Interviewer: An isoleucine on one of the target's helices lies right under our nanobody's CDR2 loop. The target is a DUF1320 domain-containing protein from Paenibacillaceae.

Its sequence is: MANKILTTETYHEEVRGRLGVTEDVISNVDIDALSVLPIAEAKVIADVPDYAELVDDDRNYVYAAAVNMVAAILAPSMTARIAKSKKDFDFSIENQVVDWRARGIQLVDDAYALIDLISTVTPSADAPIFGVAGPTRFKERRRC

The starting nanobody is: EVQLVESGGGLVQAGGSLRLSCVASGITIDDDVMAWYRQPPGNERDWVATIWDGVTVYADSVKGRFTVSRDNAKNTLYLQMNSLEPEDTATYYCWDRANYIWGQGTLVTVSS

Modelled complex:
Amino acid sequence: MANKILTTETYHEEVRGRLGVTEDVISNVDIDALSVLPIAEAKVIADVPDYAELVDDDRNYVYAAAVNMVAAILAPSMTARIAKSKKDFDFSIENQVVDWRARGIQLVDDAYALIDLISTVTPSADAPIFGVAGPTRFKERRRC
Amino acid sequence: EVQLVESGGGLVQAGGSLRLSCVASGITIDDDVMAWYRQPPGNERDWVATIWDGVTVYADSVKGRFTVSRDNAKNTLYLQMNSLEPEDTATYYCWDRANYIWGQGTLVTVSS
Repeated sequence: MANKILTTETYHEEVRGRLGVTEDVISNVDIDALSVLPIAEAKVIADVPDYAELVDDDRNYVYAAAVNMVAAILAPSMTARIAKSKKDFDFSIENQVVDWRARGIQLVDDAYALIDLISTVTPSADAPIFGVAGPTRFKERRRC
Repeated sequence: EVQLVESGGGLVQAGGSLRLSCVASGITIDDDVMAWYRQPPGNERDWVATIWDGVTVYADSVKGRFTVSRDNAKNTLYLQMNSLEPEDTATYYCWDRANYIWGQGTLVTVSS
């Protein structure tokens, strides 16, 4: 009930889909954890404070960005979660070569790409905000 | 090897303040998702606050009184606790999401 962006029940499956896993690897409880979901939404809201007023495609973009942020928080844990699940069945993991830390970074990058598509959001750091051209923009070399 | 070590706990009177530290080794904590939890005596571990970069969220019970911050140069996570109440008495743990590790905890006791 406290979710701000992820307000439909489909987000659990969407998060698992971003990671390519089933509920036995990442449960709904894992996704809804207070250390996971609130901070993922806050991360998006910091850049999209008008999230509650978005409609049409913009609403879909902010929703997908929040799904990506949840998945990104969970991604580094995936090696341990998958290994624990598979040890119960005694089978090979030969095709499990995913760099989960890199996957988490990519999920964050994809979330920012979605946020940049939102019509009310200022574009990436390459485009100065009209009327806010100050030293902070030149010191904001995060993309480097 | 990855390790988190909390410090700064102790006995404080109600209304007082404490600052907890969590020093990380074996990892770099910048850009990482980290959290503070607490476990009151005889109770389950409760979430207190989470930080991701400069974005923070707090449990309702501590919002406005507690502040999380991070010093990337010292690889240290902080919890500033103000206006402490007896109900804040607990062992406080820092936790790192990326490596799924806990610190060993530091005890905070708030007396009436």

How do they meet?

Designer: The binder's T50, W52, V55 and V57 gather around that isoleucine, I39, while its D53 pairs with target K43. Numbering runs sequentially along each chain, without an antibody scheme. All structures and binding effects here are a prediction model's presumably sensible guesses, not measurements.

Interviewer: What comes of W52->I in CDR2 with A98->K in CDR3?

Designer: The candidate ranks far lower than its parent, the best design so far, and has no reliable pose. W52 spans target I39, K43, M69, I73 and V108, probably beyond isoleucine's reach. A98 grazes target P76 and R101, where lysine could be repelled. Either mutation might be responsible.

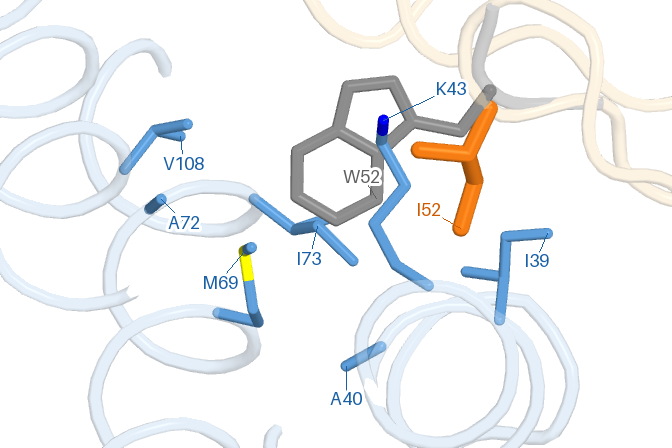
W52->I is overlaid on the parent's pose near target I39, K43 and I73, with the old side chain gray, the new orange and target residues blue. These views use one predicted model apiece and draw its polar contacts as dashes; a bond that most other predictions lack is treated as absent in the text.

Interviewer: And T50->K in CDR2 with Y100->L in CDR3?

Designer: Predicted affinity falls sharply, and the binder cannot be placed with confidence. Lysine may fit poorly where T50 rests against target I39, and leucine cannot make Y100's hydrogen bonds to target S77 and R81.

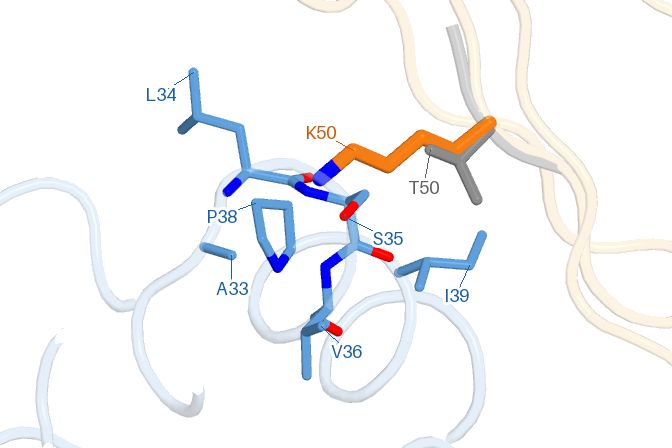
T50->K is overlaid on the parent's pose near target L34, S35 and I39.

Interviewer: What about D30->S and V33->A in CDR1?

Designer: The modelled interface improves, making this the parent. Position 30 has no lasting contact either way, but A33 settles against target I73, which valine only brushed. Binder D32 gains a salt bridge to target R101, and target S35 gains packing from Y37 and a hydrogen bond from R97, although Y100 stops packing on target S77. The smaller alanine may let the loops seat differently, but its effect isn't isolated.

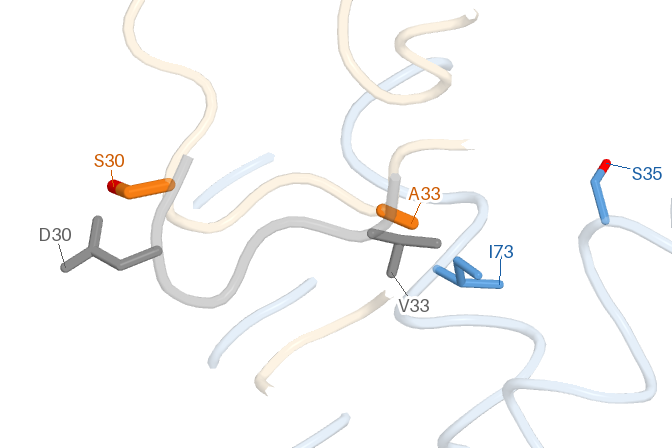
V33->A and D30->S are shown with target S35 and I73.

Interviewer: How does Y100->P fare?

Designer: It scores below the parent. Tyrosine now lies against target A80, R81 and K84, whereas proline keeps no steady contact. Binder Y37 and R97 also lose their packing on target S35 and V36, respectively. Proline removes the aromatic surface and may bend CDR3.

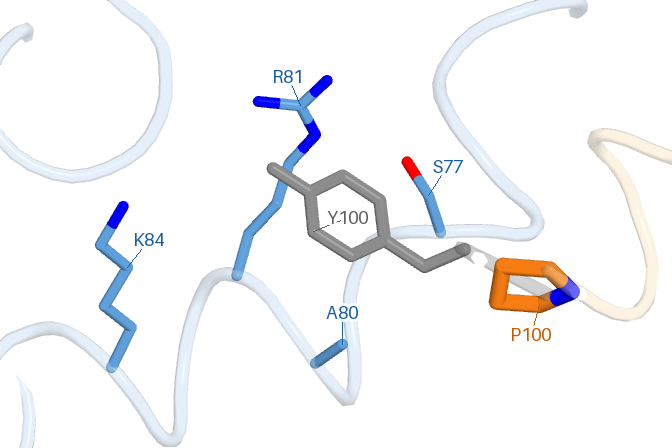
Y100->P is shown with target S77, A80, R81 and K84.

Interviewer: And D53->Y in CDR2?

Designer: This is expected to be a much weaker binder, with no dependable pose. D53 both leans on target K43 and forms a salt bridge with it. Neutral tyrosine cannot supply that charge, which this parent seems to rely on.

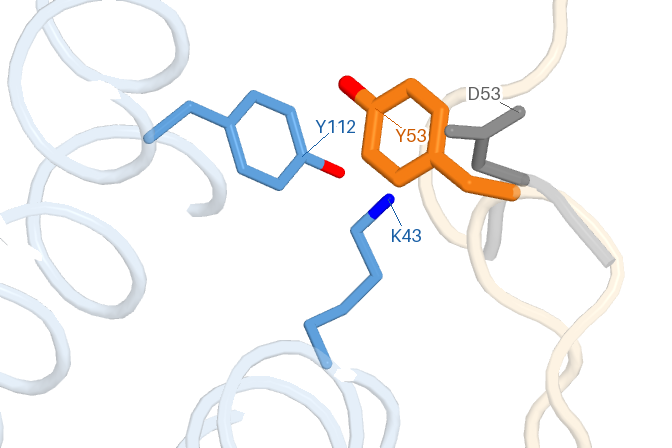
D53->Y is overlaid on the parent's pose near target K43 and Y112.

Interviewer: What happens with G54->D in CDR2 plus Y100->F?

Designer: The candidate ranks higher and becomes the parent. F100 covers target S77, A80 and R81, where tyrosine covered A80, R81 and K84, so the hydroxyl appears dispensable. D54 just grazes target R143, where glycine had no stable contact, and A33 loses its packing on target I73. Neither mutation can take sole credit.

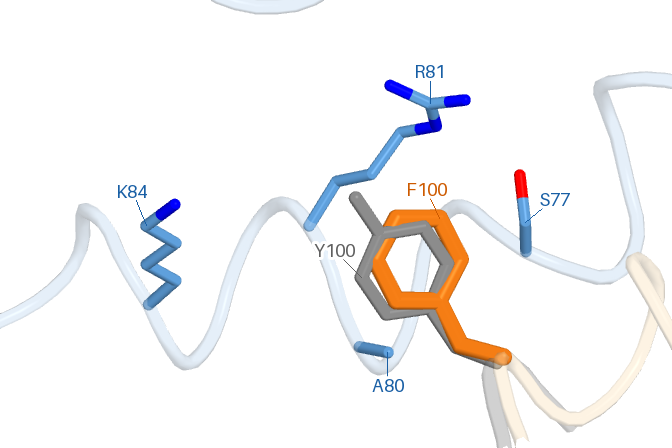
Y100->F is shown with target S77, A80, R81 and K84.

Interviewer: Then T50->I with D54->K?

Designer: It scores far below the parent, and its placement is uncertain. Isoleucine adds bulk where T50 already meets target I39, while lysine brings positive charge to a loop facing target K43. Crowding and repulsion are both plausible.

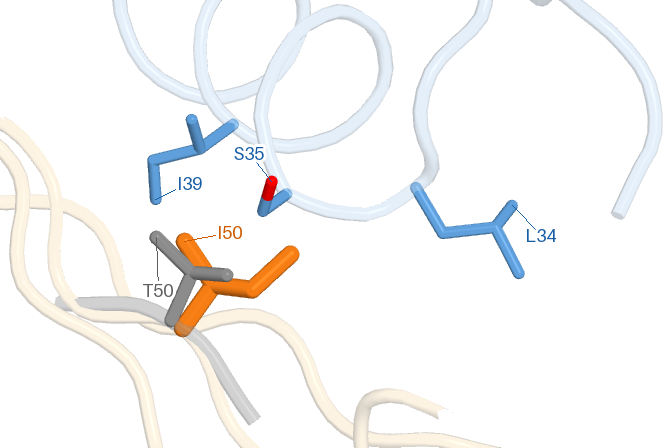
T50->I is overlaid on the parent's pose near target L34, S35 and I39.

Interviewer: What does R97->V in CDR3 do?

Designer: Predicted affinity rises, and the mutation is carried forward. Arginine hydrogen-bonds to target S35 and touches V36, but sits near the target's positive R81. Valine rests on target I73 instead, presumably trading repulsion for hydrophobic contact. Binder D54 now forms a salt bridge with target K43, W47 hydrogen-bonds to the backbone of target L34, and A98 makes a backbone-to-backbone hydrogen bond with target S77.

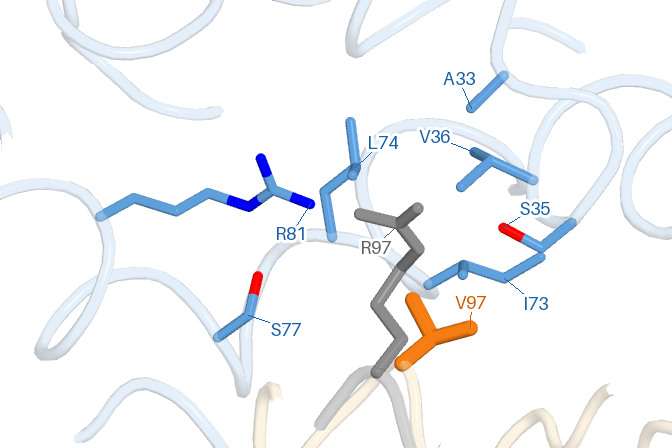
R97->V is shown with target S35, V36, I73 and R81.

Interviewer: Staying in CDR3, how about N99->S and F100->D?

Designer: The modelled interface deteriorates. S99 loses a faint touch on target R101. D100 gains a salt bridge to target K84 but gives up the ring's packing on S77, A80 and R81, and W47 loses its hydrogen bond to target L34. The charge pair and some gains elsewhere apparently cannot compensate.

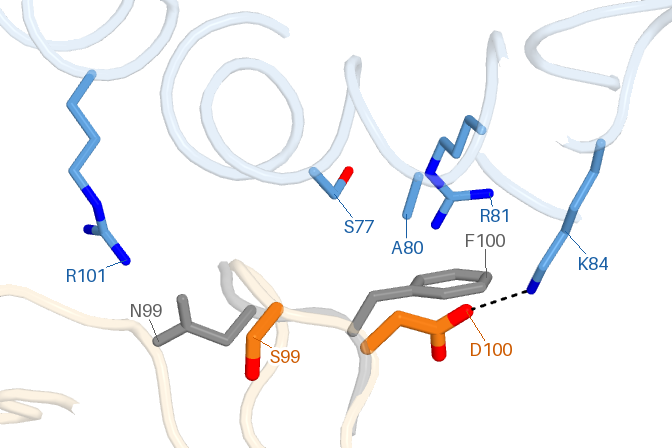
F100->D and N99->S are shown with target S77, A80, R81, K84 and R101.

Interviewer: And D54->G together with A98->S?

Designer: It ranks about level, so the parent stays. Serine keeps alanine's packing on target P76 and its backbone hydrogen bond to S77. Glycine drops the salt bridge to target K43, perhaps tolerably because binder D53 remains.

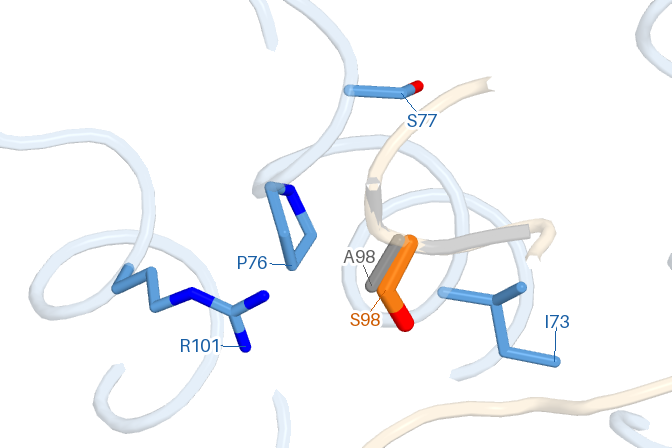
A98->S is shown with target I73, P76, S77 and R101.

Interviewer: What of D32->W in CDR1 with W52->V?

Designer: That is expected to be a weaker binder. W32 lies against target A72, P76, G104 and I105 and hydrogen-bonds to the target's backbone, but forfeits the R101 salt bridge. V52 keeps target I39 and K43 while losing M69, I73 and V108. Binder D54's salt bridge and V97's packing also go. The new tryptophan seemingly cannot repay those losses.

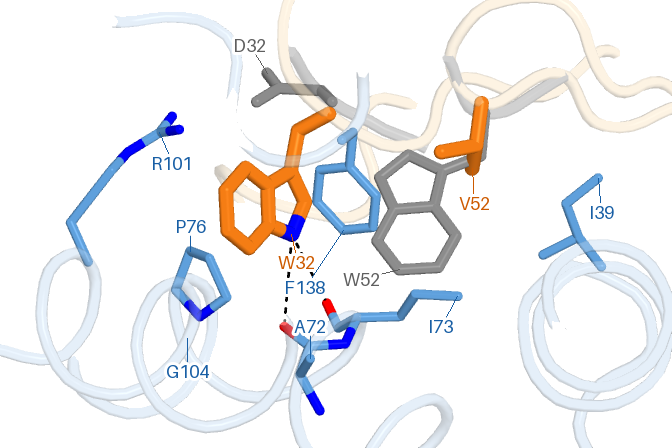
W52->V and D32->W are shown with target I39, A72, I73, P76 and R101.

Interviewer: How does D53->Y do alongside Y58->D in CDR2?

Designer: Predicted affinity is essentially unchanged, and neither is kept. Y53 lets go of target K43, and position 58 only skims target M1 either way. Unlike the earlier D53->Y candidate, this one has D54, which may cover for the lost charge, though other residues differ too.

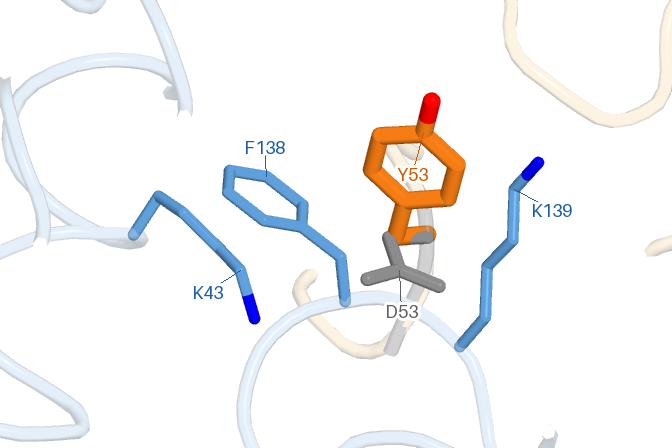
D53->Y is shown with target K43, F138 and K139.

Interviewer: And A35->I in CDR1 with I51->R in CDR2?

Designer: The candidate ranks lower. Binder I35 presses on target S35, which alanine hardly reached, while R51 loses a light touch on target I39. Despite some gains nearby, the hydrogen bonds from binder W47 and A98 disappear, along with D54's salt bridge. The larger side chains may shift how the binder sits.

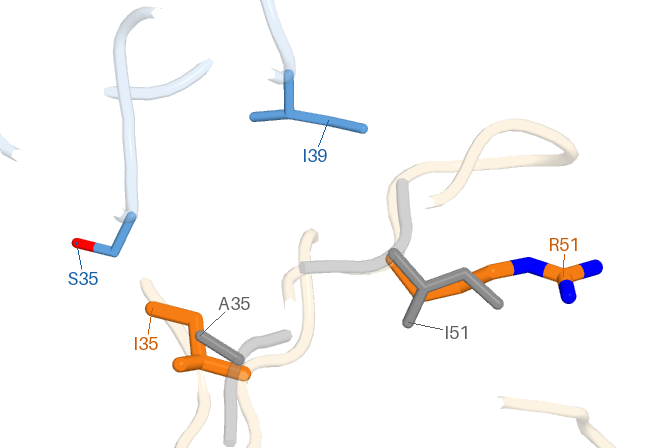
A35->I and I51->R are shown with target S35 and I39.

Interviewer: What follows from D32->N and D54->N?

Designer: Predicted affinity falls. Asparagine has aspartate's shape without its charge, and their respective salt bridges to target R101 and K43 vanish. F100 also slips off target S77. Since losing D54 was tolerated earlier, D32 is the likelier cause, though it is never changed alone.

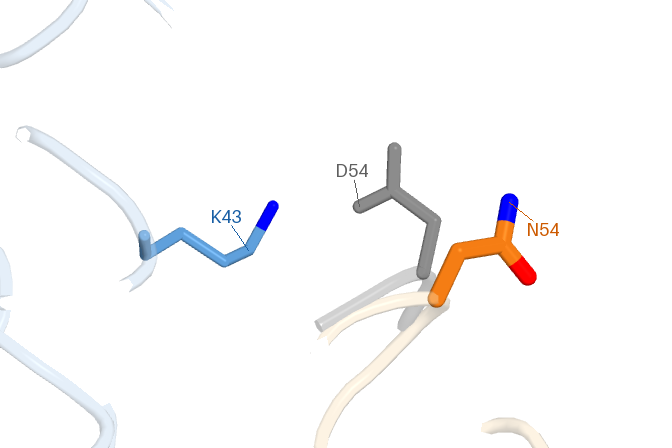
D54->N is shown with target K43.

Interviewer: How about T50->Y?

Designer: It scores far below the parent, without a trustworthy pose. This mutation stands alone, so position 50 is responsible. A ring probably cannot fit where threonine meets target I39, consistent with the candidates carrying lysine or isoleucine there.

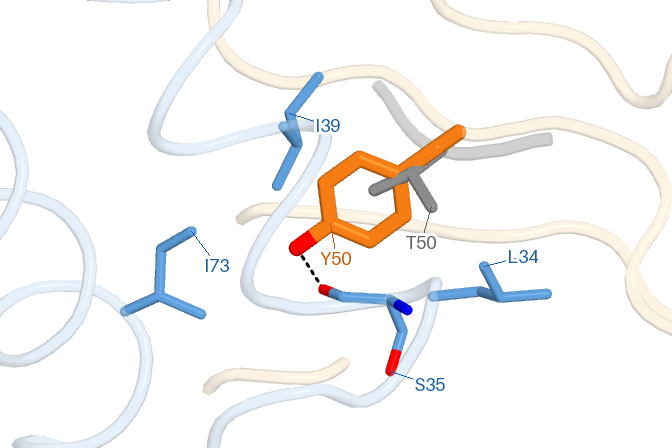
T50->Y is overlaid on the parent's pose near target L34, S35, I39 and I73.

Interviewer: Which design comes out best overall?

Designer: The one carrying D30->S, V33->A, G54->D, R97->V and Y100->F. It ranks far higher than the start, with a confidently predicted interface.

Its sequence is: EVQLVESGGGLVQAGGSLRLSCVASGITISDDAMAWYRQPPGNERDWVATIWDDVTVYADSVKGRFTVSRDNAKNTLYLQMNSLEPEDTATYYCWDVANFIWGQGTLVTVSS

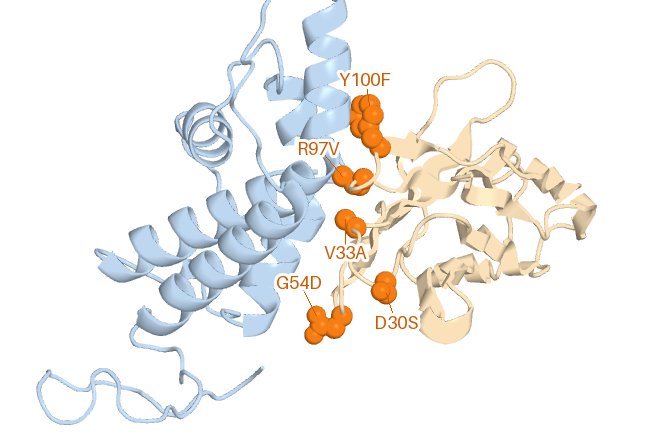
The final complex shows the target in pale blue and the binder in pale orange, with side chains that differ from the start as orange spheres.

Interviewer: So what does this target want from a binder?

Designer: The predictions favor a hydrophobic centre over target I39 and I73: a broad tryptophan at binder position 52, a small threonine at 50, and valines at 55, 57 and 97. Beside it, framework Y37 and W47 hold the target loop around S35. In CDR3, they favor a small residue at 98, whose backbone meets target S77, and an aromatic ring at 100 against target A80 and R81.

Around that centre, the predictions favor acids facing the target's positive charges: D32 for target R101, and an aspartate at 53 or 54 for target K43. They argue against enlarging position 50, restoring arginine at 97 or leaving target K43 without an acidic partner. Removing the ring at 52 or 100 also looks costly, though most of that evidence comes from paired mutations.